Designing a nanobody against sporulation protein YabP

The target is sporulation protein YabP from Coprobacillaceae: MENSIHFEQTPFHHIYLKDRKTLELTGVKNIESFDSLEFLIETTLGYLNIKGSNLSLIRLDQEKCEVSIKGQIDSLNYLAQKKETKNKESMFDKLLK

The starting nanobody, numbered sequentially rather than by an antibody scheme, is: EVQLVESGGGVVQPGGSLRLSCAASGSITNINLMAWYRQAPGKQRELVALINRRGSTSSADSVKGRFTISRVNAKDTVYLQMNSLRPEDTALYYCYMKQRVGGGWASYWGQGTLVTVSS

Predicted starting complex, target first:
């Protein structure tokens, strides 16, 4: 293993959700933030917000850019890249803090 | 350049405890993620536990309730408290840190510290 800097070299992004309990992701650049109710994941196609309960990481493969999450999955939301025009705190703004 | 230095590995009997530590050389900013991985002989490297910059943690099912990841306030140091150790916990344990740099990420790995659990 070597220390390295990675820029835009991750594979294609796929989502596999089994029984709303196991979530497998490819094309993951980073896990920006997480707790038992929410994950914010930077993917090759944008930020993905995952909400649920009792969420935890099963696997985080830094070399293959893959993530496995378990728990009760309630929603998956790709966050808009454009700024909101309404006075509403976005999940993106909240989760990046 | 940042280097990670691990310590605290050793030989312990089943049911015993060890505390692993990992310190980054120098001062670095914007560390998004600190984690411990392990690799047993003949197996793939697996995530053990991680902690984000806000202090939220997650750990593998195989170590939940037994291992606790923590970090020292305002320092580039991460710990893994390992309790109720089992022979299947025998592995080389690696420290990992991920830093946000510009539009990308820098990954830092330690060299590993060996944990052996045997009677």
């Amino acid at each position: 293993m070597e220390n390295s800097i990675h820029f835009e070299q991750t594979p294609f992004h796929h989502i596999y959700l089994k029984d709303r309990k196991t979530l497998e992701l490819t094309g993951v650049k980073n896990i920006e933030s997480f707790d038992s109710l929410e994950f914010l994941i930077e993917t090759t196609l944008g930020y993905l917000n995952i909400k649920g309960s009792n969420l935890s990481l099963i696997r985080l493969d830094q070399e293959k850019c893959e993530v496995s999450i378990k728990g009760q999955i309630d929603s998956l939301n790709y966050l808009a890249q454009k700024k909101e025009t309404k006075n509403k705190e976005s999940m993106f703004d909240k989760l990046l803090k | 350049e940042v280097q990670l230095v691990e310590s605290g590995g050793g030989v312990v009997q089943p049911g015993g405890s060890l505390r692993l530590s990992c310190a980054a050389s120098g001062s670095i900013t914007n560390i998004n993620l600190m984690a411990w991985y392990r690799q047993a002989p003949g197996k793939q490297r697996e995530l053990v536990a991680l902690i984000n910059r806000r202090g939220s943690t997650s750990s593998a099912d195989s170590v939940k309730g037994r291992f606790t990841i923590s970090r020292v306030n305002a320092k580039d140091t991460v710990y893994l408290q390992m309790n109720s150790l089992r022979p299947e916990d025998t592995a080389l344990y690696y420290c990992y840190m991920k830093q946000r740099v510009g539009g990308g990420w820098a990954s830092y790995w330690g060299q590993g510290t060996l944990v052996t659990v045997s009677s």

Every structure and change in binding described here is a computer prediction, not an experimental observation.

What does p.Leu33Arg do in the binder's CDR1? Predicted binding is greatly reduced. Leu33 only grazes target Phe34, Leu60 and Gln62, and with arginine there the nanobody cannot be placed reliably. A charge may be hard to accommodate beside this partly hydrophobic patch. The starting sequence remains the working design.

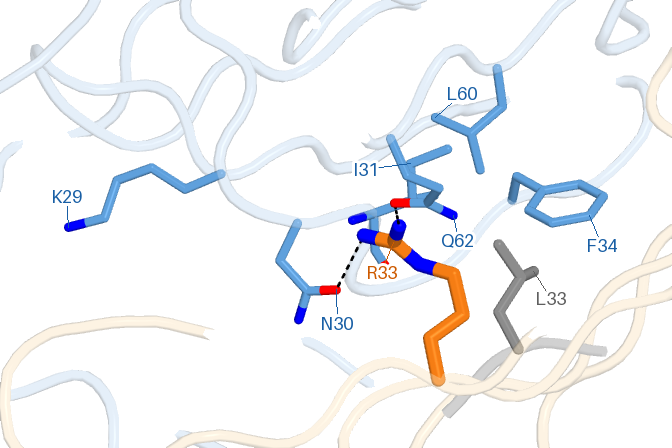
The p.Leu33Arg site is shown near target Phe34, Leu60 and Gln62, with the old side chain gray, the new one orange and target residues blue. In every panel, a dashed line is a polar contact in that particular model; the text counts only contacts that most of the models share.

How does p.Arg54Asp in CDR2 fare together with p.Ser107Tyr in CDR3? The pair sharply reduces predicted binding and is dropped. Binder Arg54 lies loosely against target Lys94, Leu95 and Lys97, and binder Ser107 near target Asn3, Ser4 and His6. The variant has no dependable pose, so the charge reversal cannot be separated from the added bulk.

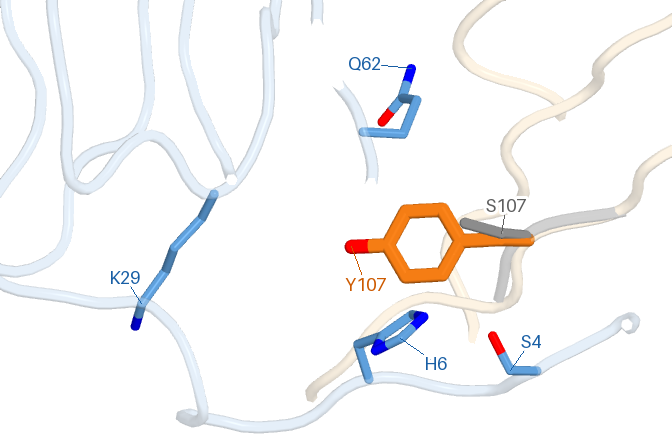
The p.Ser107Tyr variant is laid onto the earlier pose, near target Ser4 and His6.

What follows from p.Lys98Asn with p.Gly103Asp, both in CDR3? Predicted binding is improved. Binder Lys98 hydrogen-bonds to target Asn30, Gln62 and the Lys29 backbone, whereas the shorter asparagine keeps only the bond to Asn30. Binder position 103, previously without a steady partner, forms a salt bridge with target Lys88. A less positive loop may suit the nearby target lysines, though neither substitution is tested alone. Both enter the working design.

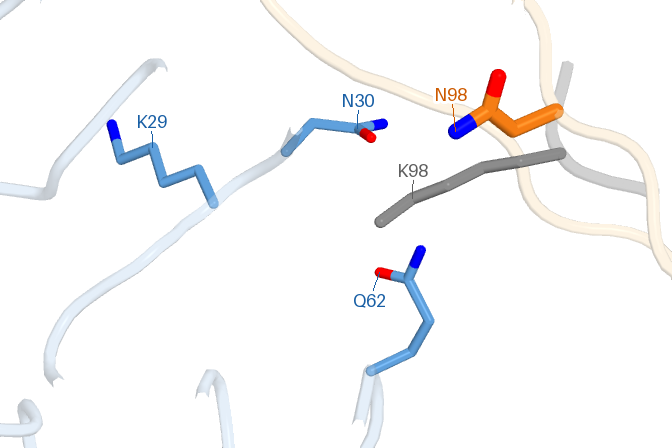
The p.Lys98Asn site is shown with target Lys29, Asn30 and Gln62.

Does p.Thr57Glu in CDR2 make a difference? Predicted binding is essentially unchanged. Either side chain merely brushes target Phe34, so the new charge finds no partner. Contacts gained elsewhere, including a salt bridge from binder Arg54 to target Asp35, bring no clear benefit, and Thr57 stays.

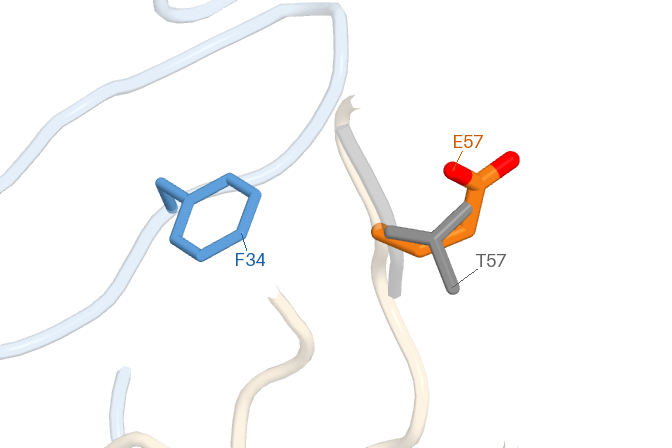
The p.Thr57Glu site is shown beside target Phe34.

What happens when CDR3 takes p.Gly104Asp? This step improves predicted binding and is carried forward. Neither residue holds a steady target contact, although neighboring binder Trp105 now rests against target Lys29. Aspartate might restrain the loop or favorably alter its charge, but its own contacts do not explain the gain.

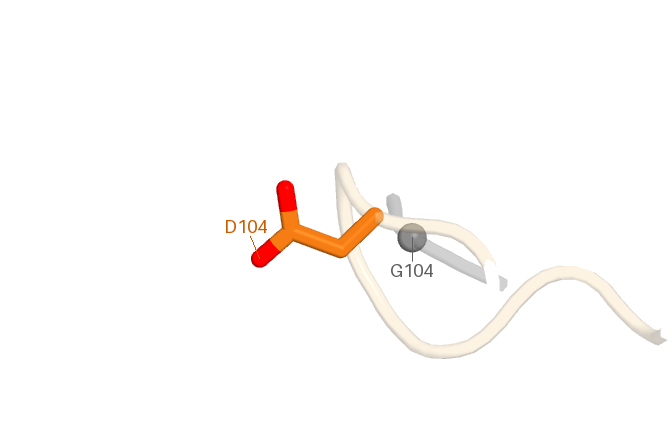
The p.Gly104Asp site is shown with no target residue close enough to draw.

What is the effect of p.Arg54Tyr? Predicted binding is reduced by a wide margin. Like arginine, the binder's tyrosine lies against target Leu96, and it adds a hydrogen bond to the target's Lys97 backbone. These contacts do not account for the loss. Arginine's charge or flexibility may matter near the target's C-terminus, and the working design keeps it.

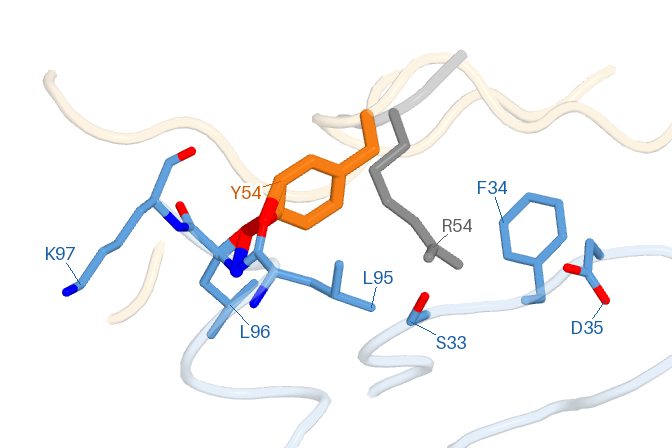
The p.Arg54Tyr site is shown with target Asp35, Leu96 and Lys97.

How does the binder respond to p.Leu33Met? Predicted binding is reduced, so leucine stays. Its light contacts with target Asn30, Ile31, Phe34 and Leu60 give way to no steady contact at all, and binder Trp105 leaves target Lys29. Methionine is also hydrophobic, but may be too flexible to settle here.

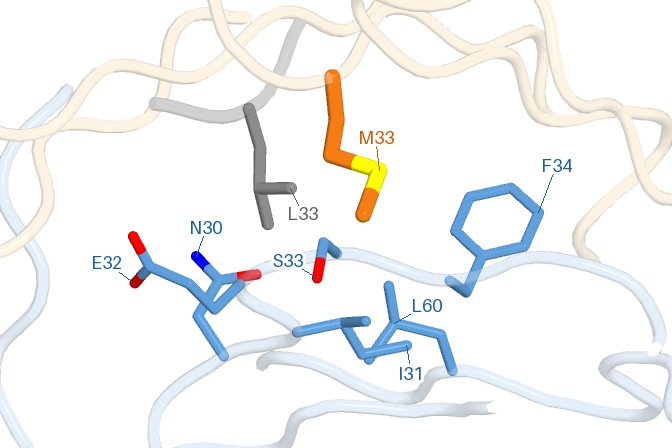
The p.Leu33Met site is shown with target Asn30, Ile31, Phe34 and Leu60.

What comes of combining p.Ile51Met and p.Ser56Met in CDR2? Together they reduce predicted binding and are set aside. Binder position 51 stays at the fringe of target Phe34. Binder Ser56 hydrogen-bonds to the Phe34 backbone and fits against both Phe34 and target Asp35, while methionine keeps only the Asp35 contact. Losing the small hydroxyl side chain is a plausible cause, though position 51 may contribute.

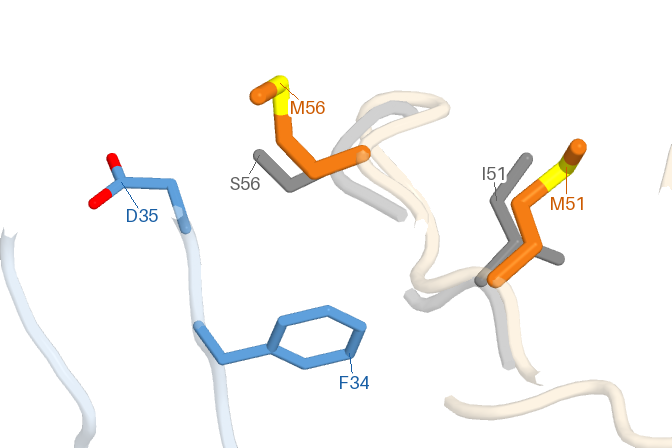
The p.Ile51Met and p.Ser56Met sites are shown with target Phe34 and Asp35.

And if the same positions take p.Ile51Thr and p.Ser56Pro? Predicted binding is severely reduced, and neither is kept. Binder Thr51 remains marginal to target Phe34, while Pro56 touches target Asp35 but loses both interactions with Phe34. Proline cannot donate a hydrogen bond and may distort the loop, and threonine may support the binder's fold less well than isoleucine.

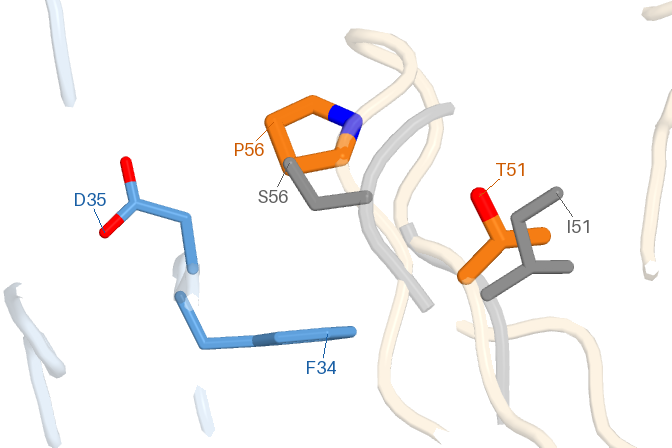
The p.Ile51Thr and p.Ser56Pro sites are shown with target Phe34 and Asp35.

Where does p.Tyr96Leu, at the base of CDR3, lead? It leaves predicted binding much reduced. Leucine still meets target Gln62, as tyrosine does, but the pose shifts and binder framework residue Tyr37 loses its hydrogen bond to Gln62. The aromatic ring probably helps organize this site, and Tyr96 is retained.

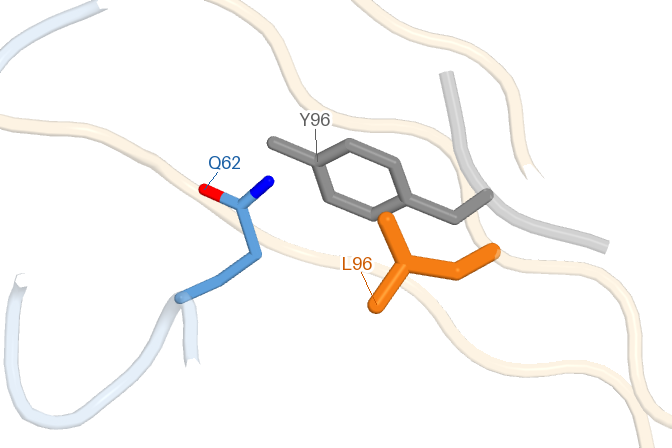
The p.Tyr96Leu site is shown with target Gln62.

What do p.Leu33Trp and p.Arg54Gly do together? Predicted binding is heavily reduced, and the pair is discarded. Binder Trp33 makes fuller contact than leucine, pressing on target Ile31 and Leu60 and hydrogen-bonding to the Ile31 backbone. Binder Gly54, however, gives up target Leu96, the pose moves, and binder Arg100 loses its salt bridge to target Glu42. The large ring, the missing arginine or both could be responsible.

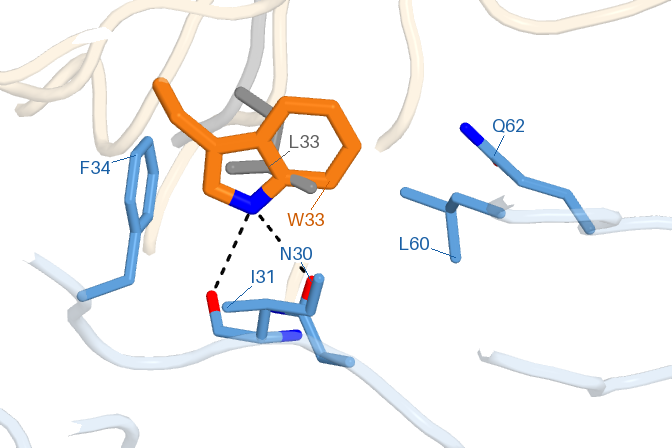
The p.Leu33Trp site is shown with target Ile31, Leu60 and Gln62.

How does p.Ser58Val in CDR2 turn out? The step greatly reduces predicted binding. Binder Ser58 hydrogen-bonds to the backbone of target Leu57. Valine trades that bond for hydrophobic contact with target Phe34 and Leu57, and the nanobody adopts a different pose. Serine probably helps fix the alignment on this target strand, and it stays.

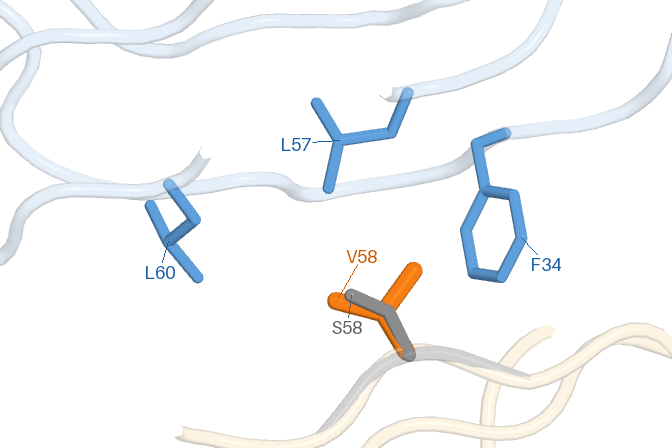
The p.Ser58Val site is shown near target Phe34 and Leu57, with the old binder laid onto the new pose.

What about p.Leu33Gly with p.Ser58Thr? Predicted binding is again far reduced, with no trustworthy pose, and the working design stands. Glycine removes the binder side chain facing target Phe34 and Leu60. Threonine keeps a hydroxyl, but branches like valine and might crowd the approach to target Leu57. Their separate effects are unknown.

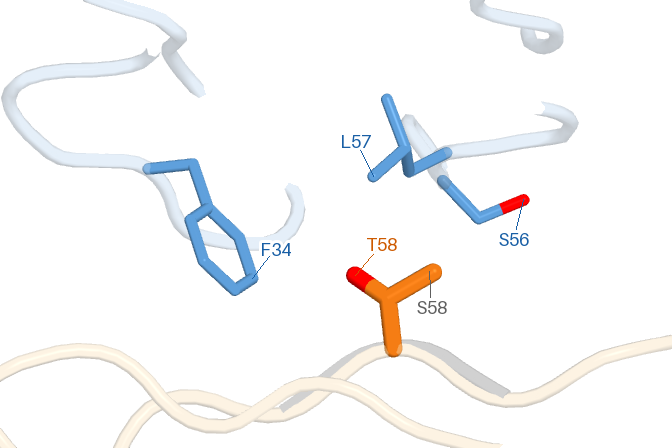
The p.Ser58Thr variant is laid onto the earlier pose, near target Phe34, Ser56 and Leu57.

What results from p.Asn30Ser with p.Leu33Tyr in CDR1? Predicted binding is improved, and both join the working design. Binder position 30 has no steady contact before or after. Binder Tyr33 replaces leucine's glancing contacts by resting on target Leu60 and hydrogen-bonding to target Gln62, a good match for a ring with a polar tip. Binder Asn32 now bonds to the backbone of target Ile31 instead of Glu32, and binder Arg100 loses target Glu42. Tyrosine is the likelier source of the gain, but is not tested alone.

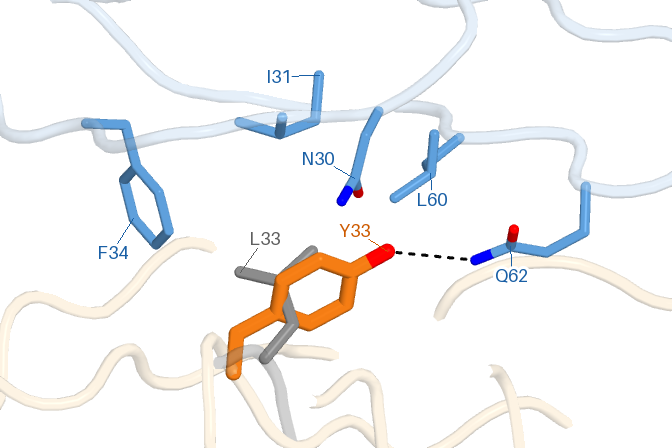
The p.Leu33Tyr site is shown with target Phe34, Leu60 and Gln62.

What does p.Asn32Val do next door? It reduces predicted binding and is not adopted. Binder Asn32 hydrogen-bonds to the backbone of target Ile31, whereas valine only leans against target Glu32. The exposed edge of this strand appears to prefer a polar partner.

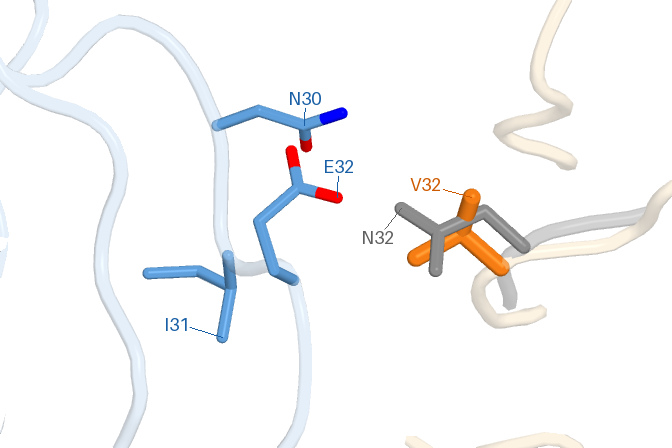
The p.Asn32Val site is shown with target Asn30, Ile31 and Glu32.

How do p.Arg54Gly and p.Asp103Gly affect the working design? Predicted binding is drastically reduced, and both are rejected. Binder Arg54 lies along target Leu96 and Lys97, while binder Asp103 by now has no steady contact. The variant cannot be docked with confidence. Every variant lacking Arg54 fares badly, which points to that loss, though the CDR3 glycine may add to it.

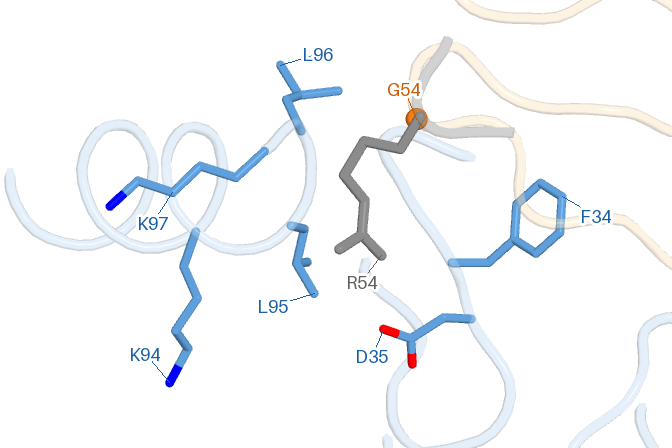
The p.Arg54Gly variant is laid onto the earlier pose, near target Asp35, Leu96 and Lys97.

The best design overall carries p.Asn30Ser, p.Leu33Tyr, p.Lys98Asn, p.Gly103Asp and p.Gly104Asp. Its predicted binding is greatly improved over the start, and its interface is modelled with confidence.

Its sequence is: EVQLVESGGGVVQPGGSLRLSCAASGSITSINYMAWYRQAPGKQRELVALINRRGSTSSADSVKGRFTISRVNAKDTVYLQMNSLRPEDTALYYCYMNQRVGDDWASYWGQGTLVTVSS

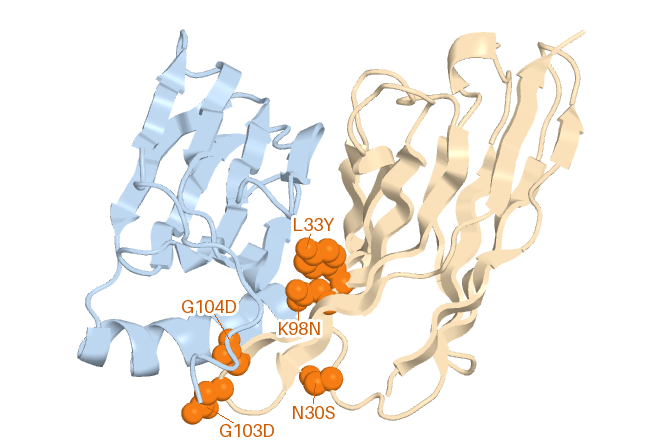
The whole final complex is shown with the target pale blue, the binder pale orange and the changed side chains as orange spheres.

The predictions favor aromatic side chains with polar tips around target Leu60 and Gln62, supplied by binder Tyr33, Tyr37 and Tyr96. They favor small polar residues along the target's backbone, with binder Asn32 at Ile31, Ser58 at Leu57, and Asn52 and Ser56 at Phe34. Binder Arg54 is preferred against target Leu96 and Lys97, and the favored CDR3 is less positive, with Asn98 at target Asn30 and aspartates at 103 and 104.

Other modelled contacts go untested: binder Leu47 and Leu50 cover target Leu57, binder Asp61 pairs with target Lys70, and binder Arg100 and Trp105 engage target Glu32.

The predictions argue against arginine or methionine at binder position 33, valine at 32 or 58, leucine at 96 and replacement of Arg54. With less certainty, since they come only in pairs, methionine or proline at 56 and tryptophan or glycine at 33 are also disfavored. Extra contact alone is not enough, particularly when it costs a hydrogen bond to the target's backbone or displaces the pose.